Biochemist: The target is the FlgN protein from Lachnospiraceae: MDNNSTYIQVMIQSLNRKIEVLEKIIGYTQEQEHVLKEEEVDLDQFGDLIDEKQKWIEQLNLLDTGFEKLFERVKEEIQLHREEYHEEIEQMQGLIKKITDLGVVLQTSELRNKVRFEQYSANKKKEIREFKMSNTSASKYYQNMANQHQGQSYFLDKKK

The starting minibinder is: RDRRRDRRRDRDRDREIRREQFDELDEIARAYRGNAEDILMILFRVAKEMTKPIFDLFFGGGGGGDEPEIIKEFFRFALKLFAKVLKRDQ

The two are predicted to dock like this:
């Protein structure tokens, strides 16, 4: 009796935690959207957000494994005694619906960001290829400064 | 002669700078692709949790929940997206 009720409460807690983690990932995805909308995209900031999202993705993997184990322990009890667990079932149905809604939000945001990133990446590669042709005077200016000072590995400042 | 050596050195430096910039962009792109693939696996697991075992237990047993159609649409959408990610052009 009490073990099954405890497992069901832990399952509800796991679903609530999953919502919290999904909301974190969505928040970081929204921050990435802001980074991609700037005229100068800060790739270091974008990369930091990738790392933050990865931490929370790993939390979701742990939660899914734990939820599956708990479900296997209680599924027959719930099926045989649905009326006894009516309130818990309704609560879990609501949480699962919210998780599904958050999944749609996340997917929509990820698709928009993917398009923006791919466009930025393509444009950036074009800029890199064309830099010398478009900015010969600027390129020479920066190289003269670098040759004078850097200890740059440009022949390690060796004169040969 | 010194001018020829300077021009060659400038070209080599320009090439090195461009290579470094491409490498940085490629590193971020690879990390982002991996991150995006992990997120799609999460969405697939969400759809799987809504599939037969859990769906039948919570929604299908003689009445189901109020939103079975929304869950079916999300499942169908997530599976299409999952299939897209796993399908790589060779």

Structural biologist: Every structure and binding effect here is computed rather than measured.

Biochemist: Take Q21->F + V46->E + L57->H. Binder Q21 rests on target I128, V46 grazes target K18 and I99, and L57 packs against target F71, K75, I78 and Q79. How does the bound state fare?

Structural biologist: It is predicted to be greatly destabilised, with no reliable pose. Putting polar groups against greasy surfaces may be costly, but no single replacement can be blamed. The start remains the running best.

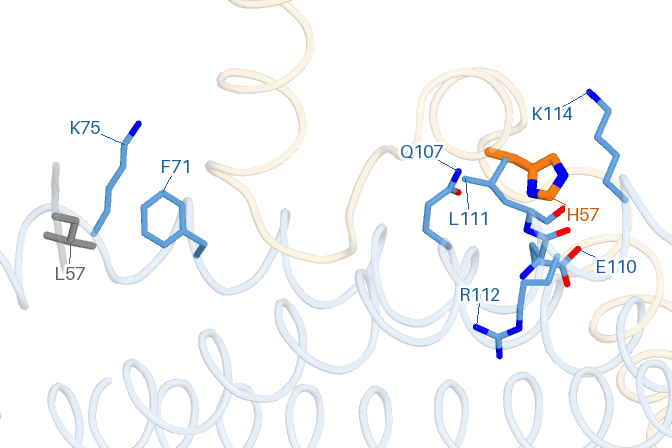
L57->H laid onto the starting pose near target F71 and K75, with the old side chain gray, the new orange and target residues blue. Only one of the repeated predictions is pictured each time, with dashes for its possible hydrogen bonds; the text follows the consensus of the predictions, so the two can differ.

Biochemist: Binder D14 brushes target K132; Y32 contacts target F46, I50, K114 and F117, hydrogen-bonding to K114's backbone. Verdict on D14->I + Y32->M?

Structural biologist: Predicted detrimental. The pose shifts, I14 meets target Y142, and M32 keeps much of the packing but loses target I50 and the hydrogen bond. Methionine lacks tyrosine's ring and hydroxyl, which may matter.

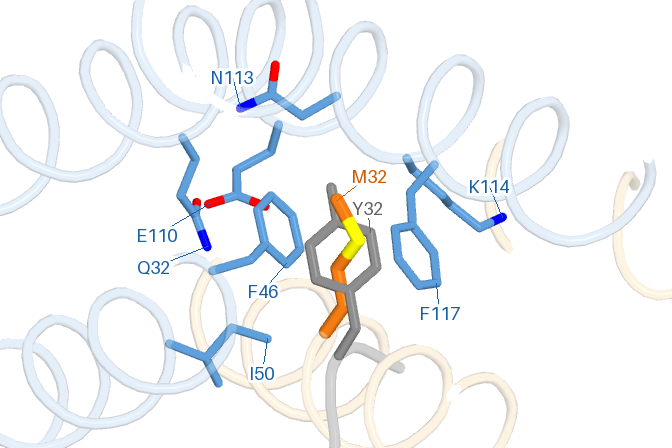
Y32->M among target F46, I50, K114 and F117.

Biochemist: Next, L25->W + Y32->L + F74->L. Besides Y32's site, this involves binder L25, on target K124 and K125, and F74, on target T100 and V104. The effect?

Structural biologist: Negative, and strongly so in the prediction. No convincing complex forms. Tryptophan may crowd its site while the leucines underfill theirs.

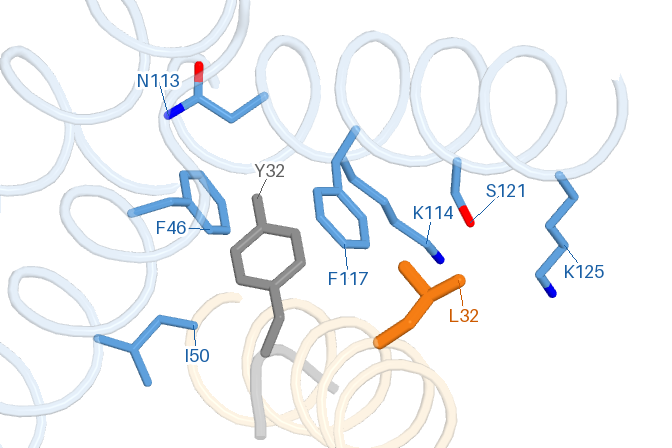
Y32->L laid onto the starting pose near target F46, I50 and F117.

Biochemist: Binder R8 has no stable partner, L25 lies on those target lysines, and I54 touches target F71. Tell me if R8->K + L25->K + I54->L compromises binding.

Structural biologist: Yes, predicted binding is badly compromised, leaving the placement uncertain. Leucine can pack along lysine's hydrocarbon stem, whereas another lysine might be repelled.

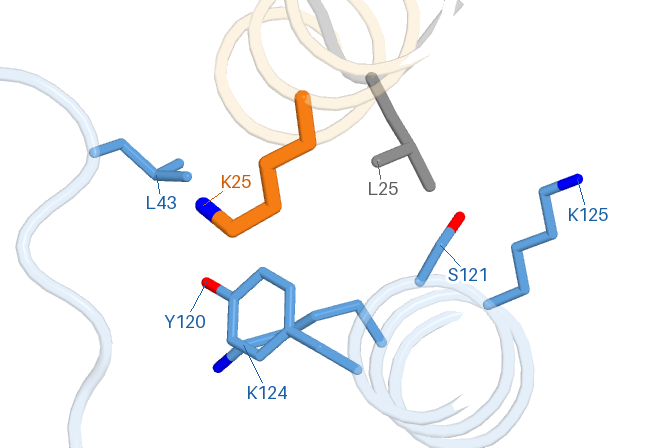
L25->K beside target K124 and K125.

Biochemist: Does R18->P + L25->A + F74->H improve or worsen binding? Binder R18 lies against target I128 and R129, with L25 and F74 placed as before.

Structural biologist: It is expected to worsen it greatly; no dependable pose emerges. Proline disrupts helices, alanine offers little packing surface and histidine adds polarity, so any could contribute.

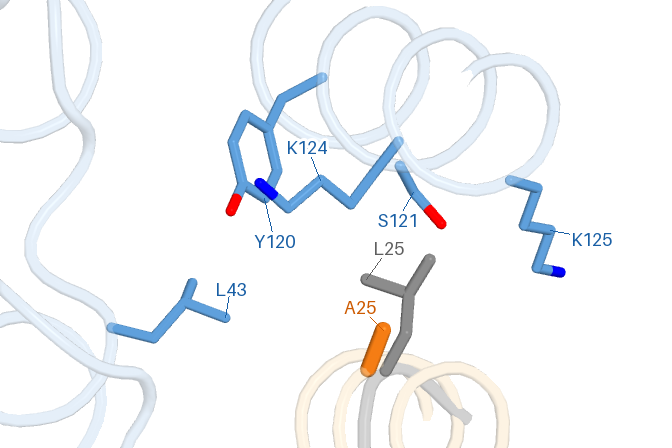
L25->A beside target Y120, K124 and K125.

Biochemist: Neither binder R9 nor R13 holds a steady target contact. Rate R9->Y + R13->L for affinity.

Structural biologist: Negative, by prediction. The new residues find no partners either, yet the pose moves, separating binder F58 from target I96 and binder F74 from target V104. Local contacts don't explain why.

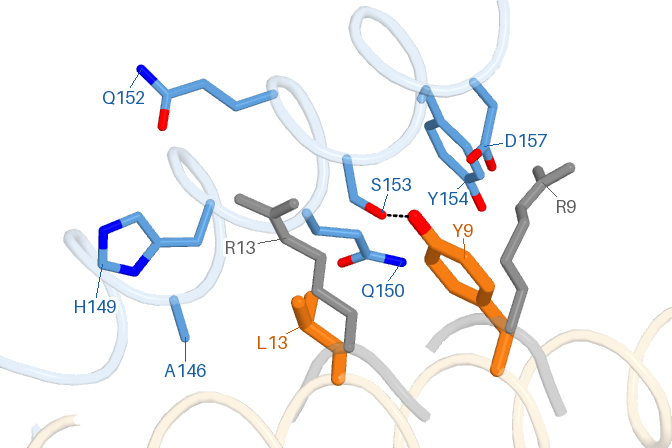
R9->Y + R13->L with target H149, Q150 and Y154.

Biochemist: Binder Y32 sits among target F46, I50 and F117, and L57 against target F71 and I78. How does Y32->H + L57->I affect the bound state?

Structural biologist: It is severely destabilised in the model, without a credible pose. Histidine keeps a ring but is shorter and less hydrophobic, while isoleucine branches differently from leucine. Shape may matter at either site.

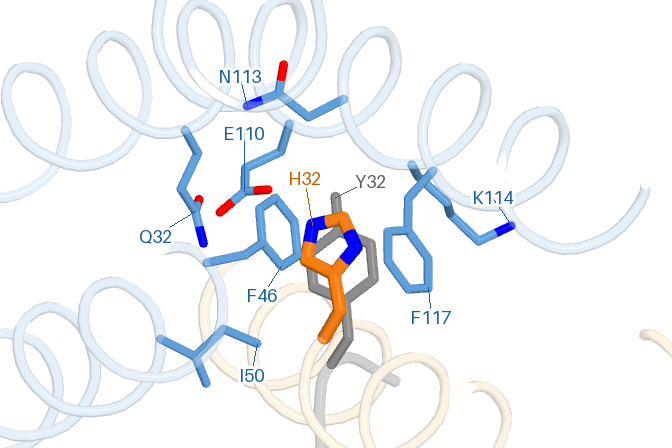
Y32->H among target F46, I50, K114 and F117.

Biochemist: Binder I42 contacts target I57 and L60, while I54 contacts target F71. Your verdict on I42->Y + I54->W?

Structural biologist: Detrimental, as computed. Y42 hydrogen-bonds to target K18 but leaves target I57; W54 spreads across target F67, F71 and I96. The pose shifts, suggesting that the larger rings displace the helix despite adding contacts.

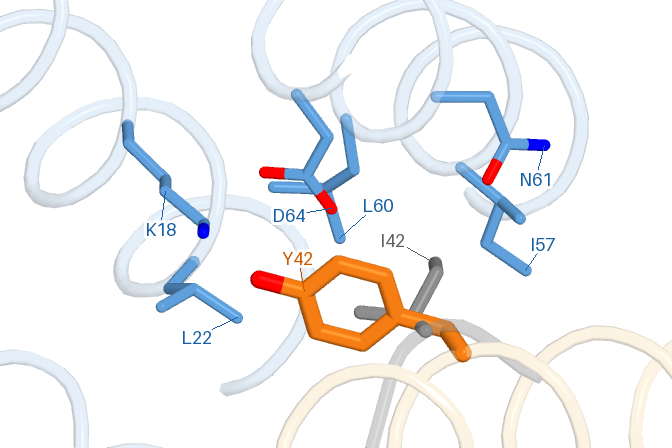
I42->Y near target K18, I57 and L60.

Biochemist: Now R13->K + L25->I + E49->G. Binder R13 is free, L25 touches target K124 and K125, and E49 forms a salt bridge with target K18 while lying near acidic target D64. In a word?

Structural biologist: Negative, the model says. K13 stays free, I25 adds target S121, G49 has no lasting contact, and the pose moves. Glycine drops the salt bridge and tends to loosen helices, which could contribute.

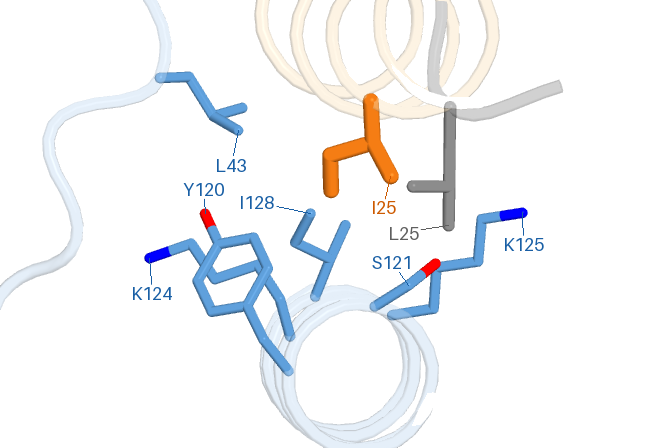
L25->I beside target S121, K124 and K125.

Biochemist: Binder L25 rests on the target lysines, I28 on target F117, and I39 on target I57, L106 and E110. Does L25->E + I28->R + I39->R compromise binding?

Structural biologist: Yes, heavily, according to the prediction, which settles on no pose. Charges probably suit these packing sites poorly, even with opposite charges nearby.

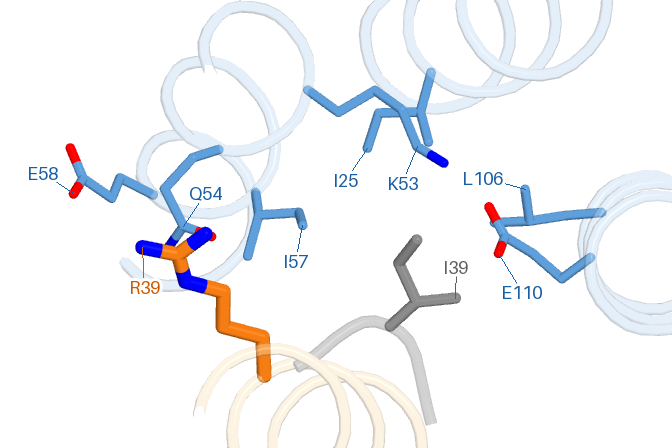
I39->R laid onto the starting pose near target I57, L106 and E110.

Biochemist: Is F22->Y + L25->E + I28->P better or worse? Binder F22 covers target K125, I128 and R129, near L25's lysines and I28's partner, target F117.

Structural biologist: Predicted binding is far worse, with no trustworthy arrangement. Proline may distort the helix. Every design changing binder L25 has fared worse, though always with other replacements.

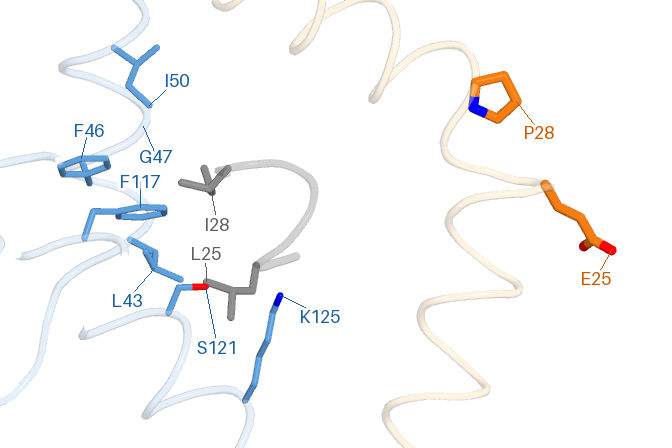
L25->E + I28->P laid onto the starting pose near target F117 and K125.

Biochemist: Binder R45 hydrogen-bonds to target N61 and pairs with target D64; P53 has no steady partner. How do you rate R45->K + P53->V?

Structural biologist: Positive for predicted affinity, making this the running best. K45 only skims its partners, but V53 packs on target F67 and F71, and in the shifted pose binder M50 reaches target L15 and F67. Valine plausibly covers that hydrophobic patch and restores a backbone NH to the helix, though its contribution isn't isolated.

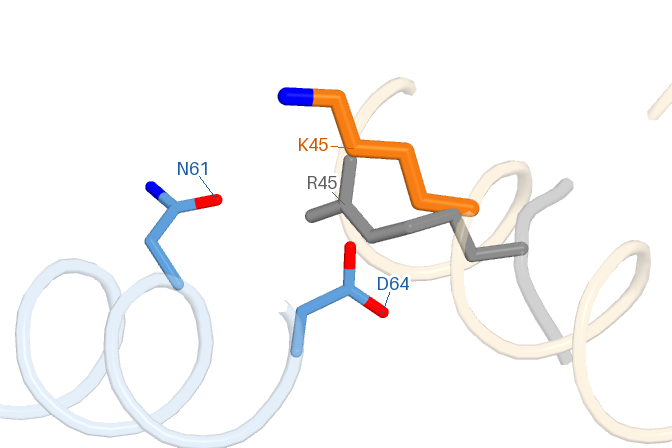
R45->K beside target N61 and D64.

Biochemist: On that background, binder I17 grazes target M133, E20 is free, and F22 covers target K125, I128 and R129. What does I17->A + E20->R + F22->E do to the bound state?

Structural biologist: It is essentially unaltered in the prediction, so the running best stands. A17 and R20 lack partners, and E22 merely brushes target I128 and K132. The ring seems dispensable here, perhaps because glutamate suits the basic surroundings.

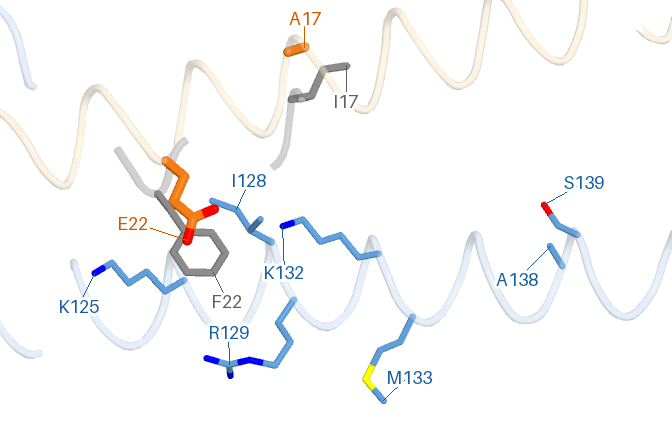
F22->E + I17->A near target K125, I128, K132 and M133.

Biochemist: Binder E16 and Q90 make no steady contacts, and F58 leans on target Q93. Verdict on E16->M + F58->Q + Q90->Y?

Structural biologist: Predicted neutral, and not carried forward. M16 stays free, Q58 lightly touches target R82 and Q93, and Y90 grazes target E118. With a polar partner, binder position 58 may not need a ring.

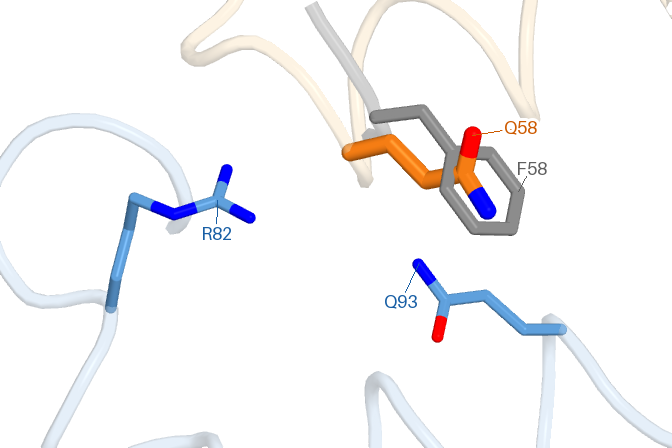
F58->Q beside target R82 and Q93.

Biochemist: Binder R18 touches target I128, N35 hydrogen-bonds to target Q54 and I50's backbone, and V46 skims target L60 and I99. A verdict on R18->K + N35->K + V46->T?

Structural biologist: Negative, with a large predicted loss and no reliable pose. Lysine probably cannot reproduce asparagine's short-reach hydrogen bonds and may repel target K53, while threonine adds polarity beside hydrophobic residues.

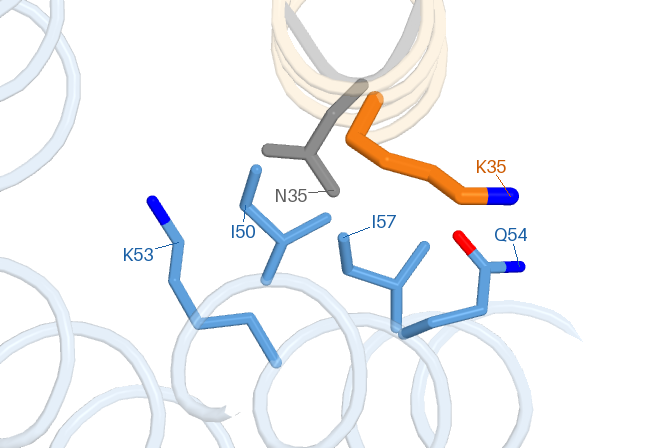
N35->K near target I50, K53 and Q54.

Biochemist: Binder R15 is free. E49 pairs with target K18 and touches F67, but sits near target D64. D56 packs on target F71 and pairs with K75, but lies near target E72. Does R15->E + E49->T + D56->I compromise binding?

Structural biologist: It doesn't; it strengthens predicted binding and becomes the running best. E15 stays free, T49 hydrogen-bonds to target D64 and packs on F67 and E68, and I56 packs on target F71, I78 and Q79. Relieving acid-to-acid repulsion and extending hydrophobic packing may outweigh the lost salt bridges, although the replacements can't be ranked individually.

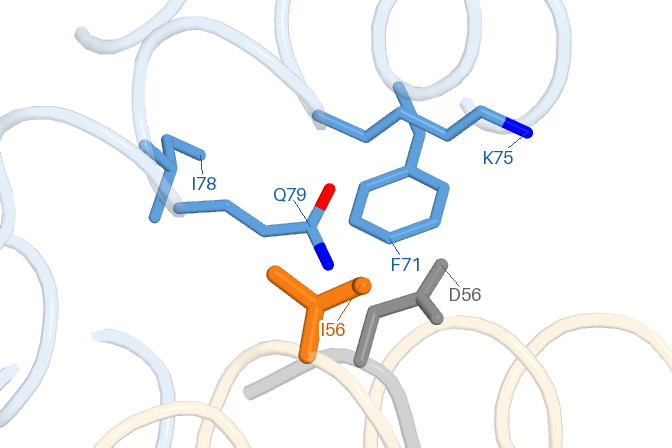
D56->I among target F71, K75, I78 and Q79.

Biochemist: Which design is best overall?

Structural biologist: The one carrying R15->E + R45->K + E49->T + P53->V + D56->I, predicted to bind far better than the start, with a confidently modelled interface: RDRRRDRRRDRDRDEEIRREQFDELDEIARAYRGNAEDILMILFKVAKTMTKVIFILFFGGGGGGDEPEIIKEFFRFALKLFAKVLKRDQ

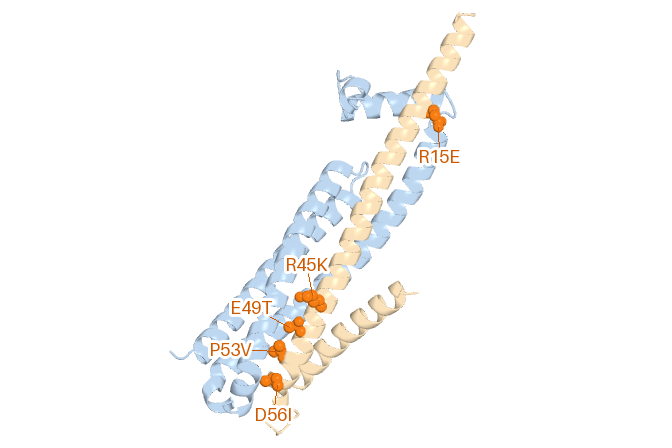
The final complex, target pale blue and binder pale orange, with side chains differing from the start as orange spheres.

Biochemist: So what does this target want?

Structural biologist: The predictions favor a long helix presenting well-fitted hydrophobic side chains. Binder L25 lies along target K124 and K125, I28 and Y32 cover target F46 and F117, and I39 and I42 meet target I57. Binder V53 and I56 cover the patch around target F71, with L57 on target I89 and M92. On the second helix, binder F74 and F77 rest on target T100.

Polar positions appear to need matched partners: binder N35 and D38 hydrogen-bond to target Q54, Y32's hydroxyl suits the nearby target backbone, and K45, now salt-bridged, joins T49 at target D64. Binder positions 22 and 58 look more tolerant.

The predictions argue against charges at binder 25, 28 and 39, acids at 49 and 56, bulky rings at 42 and 54, smaller residues at 32, and proline or glycine within the helix. Since the replacements came in groups, each of these preferences remains an inference.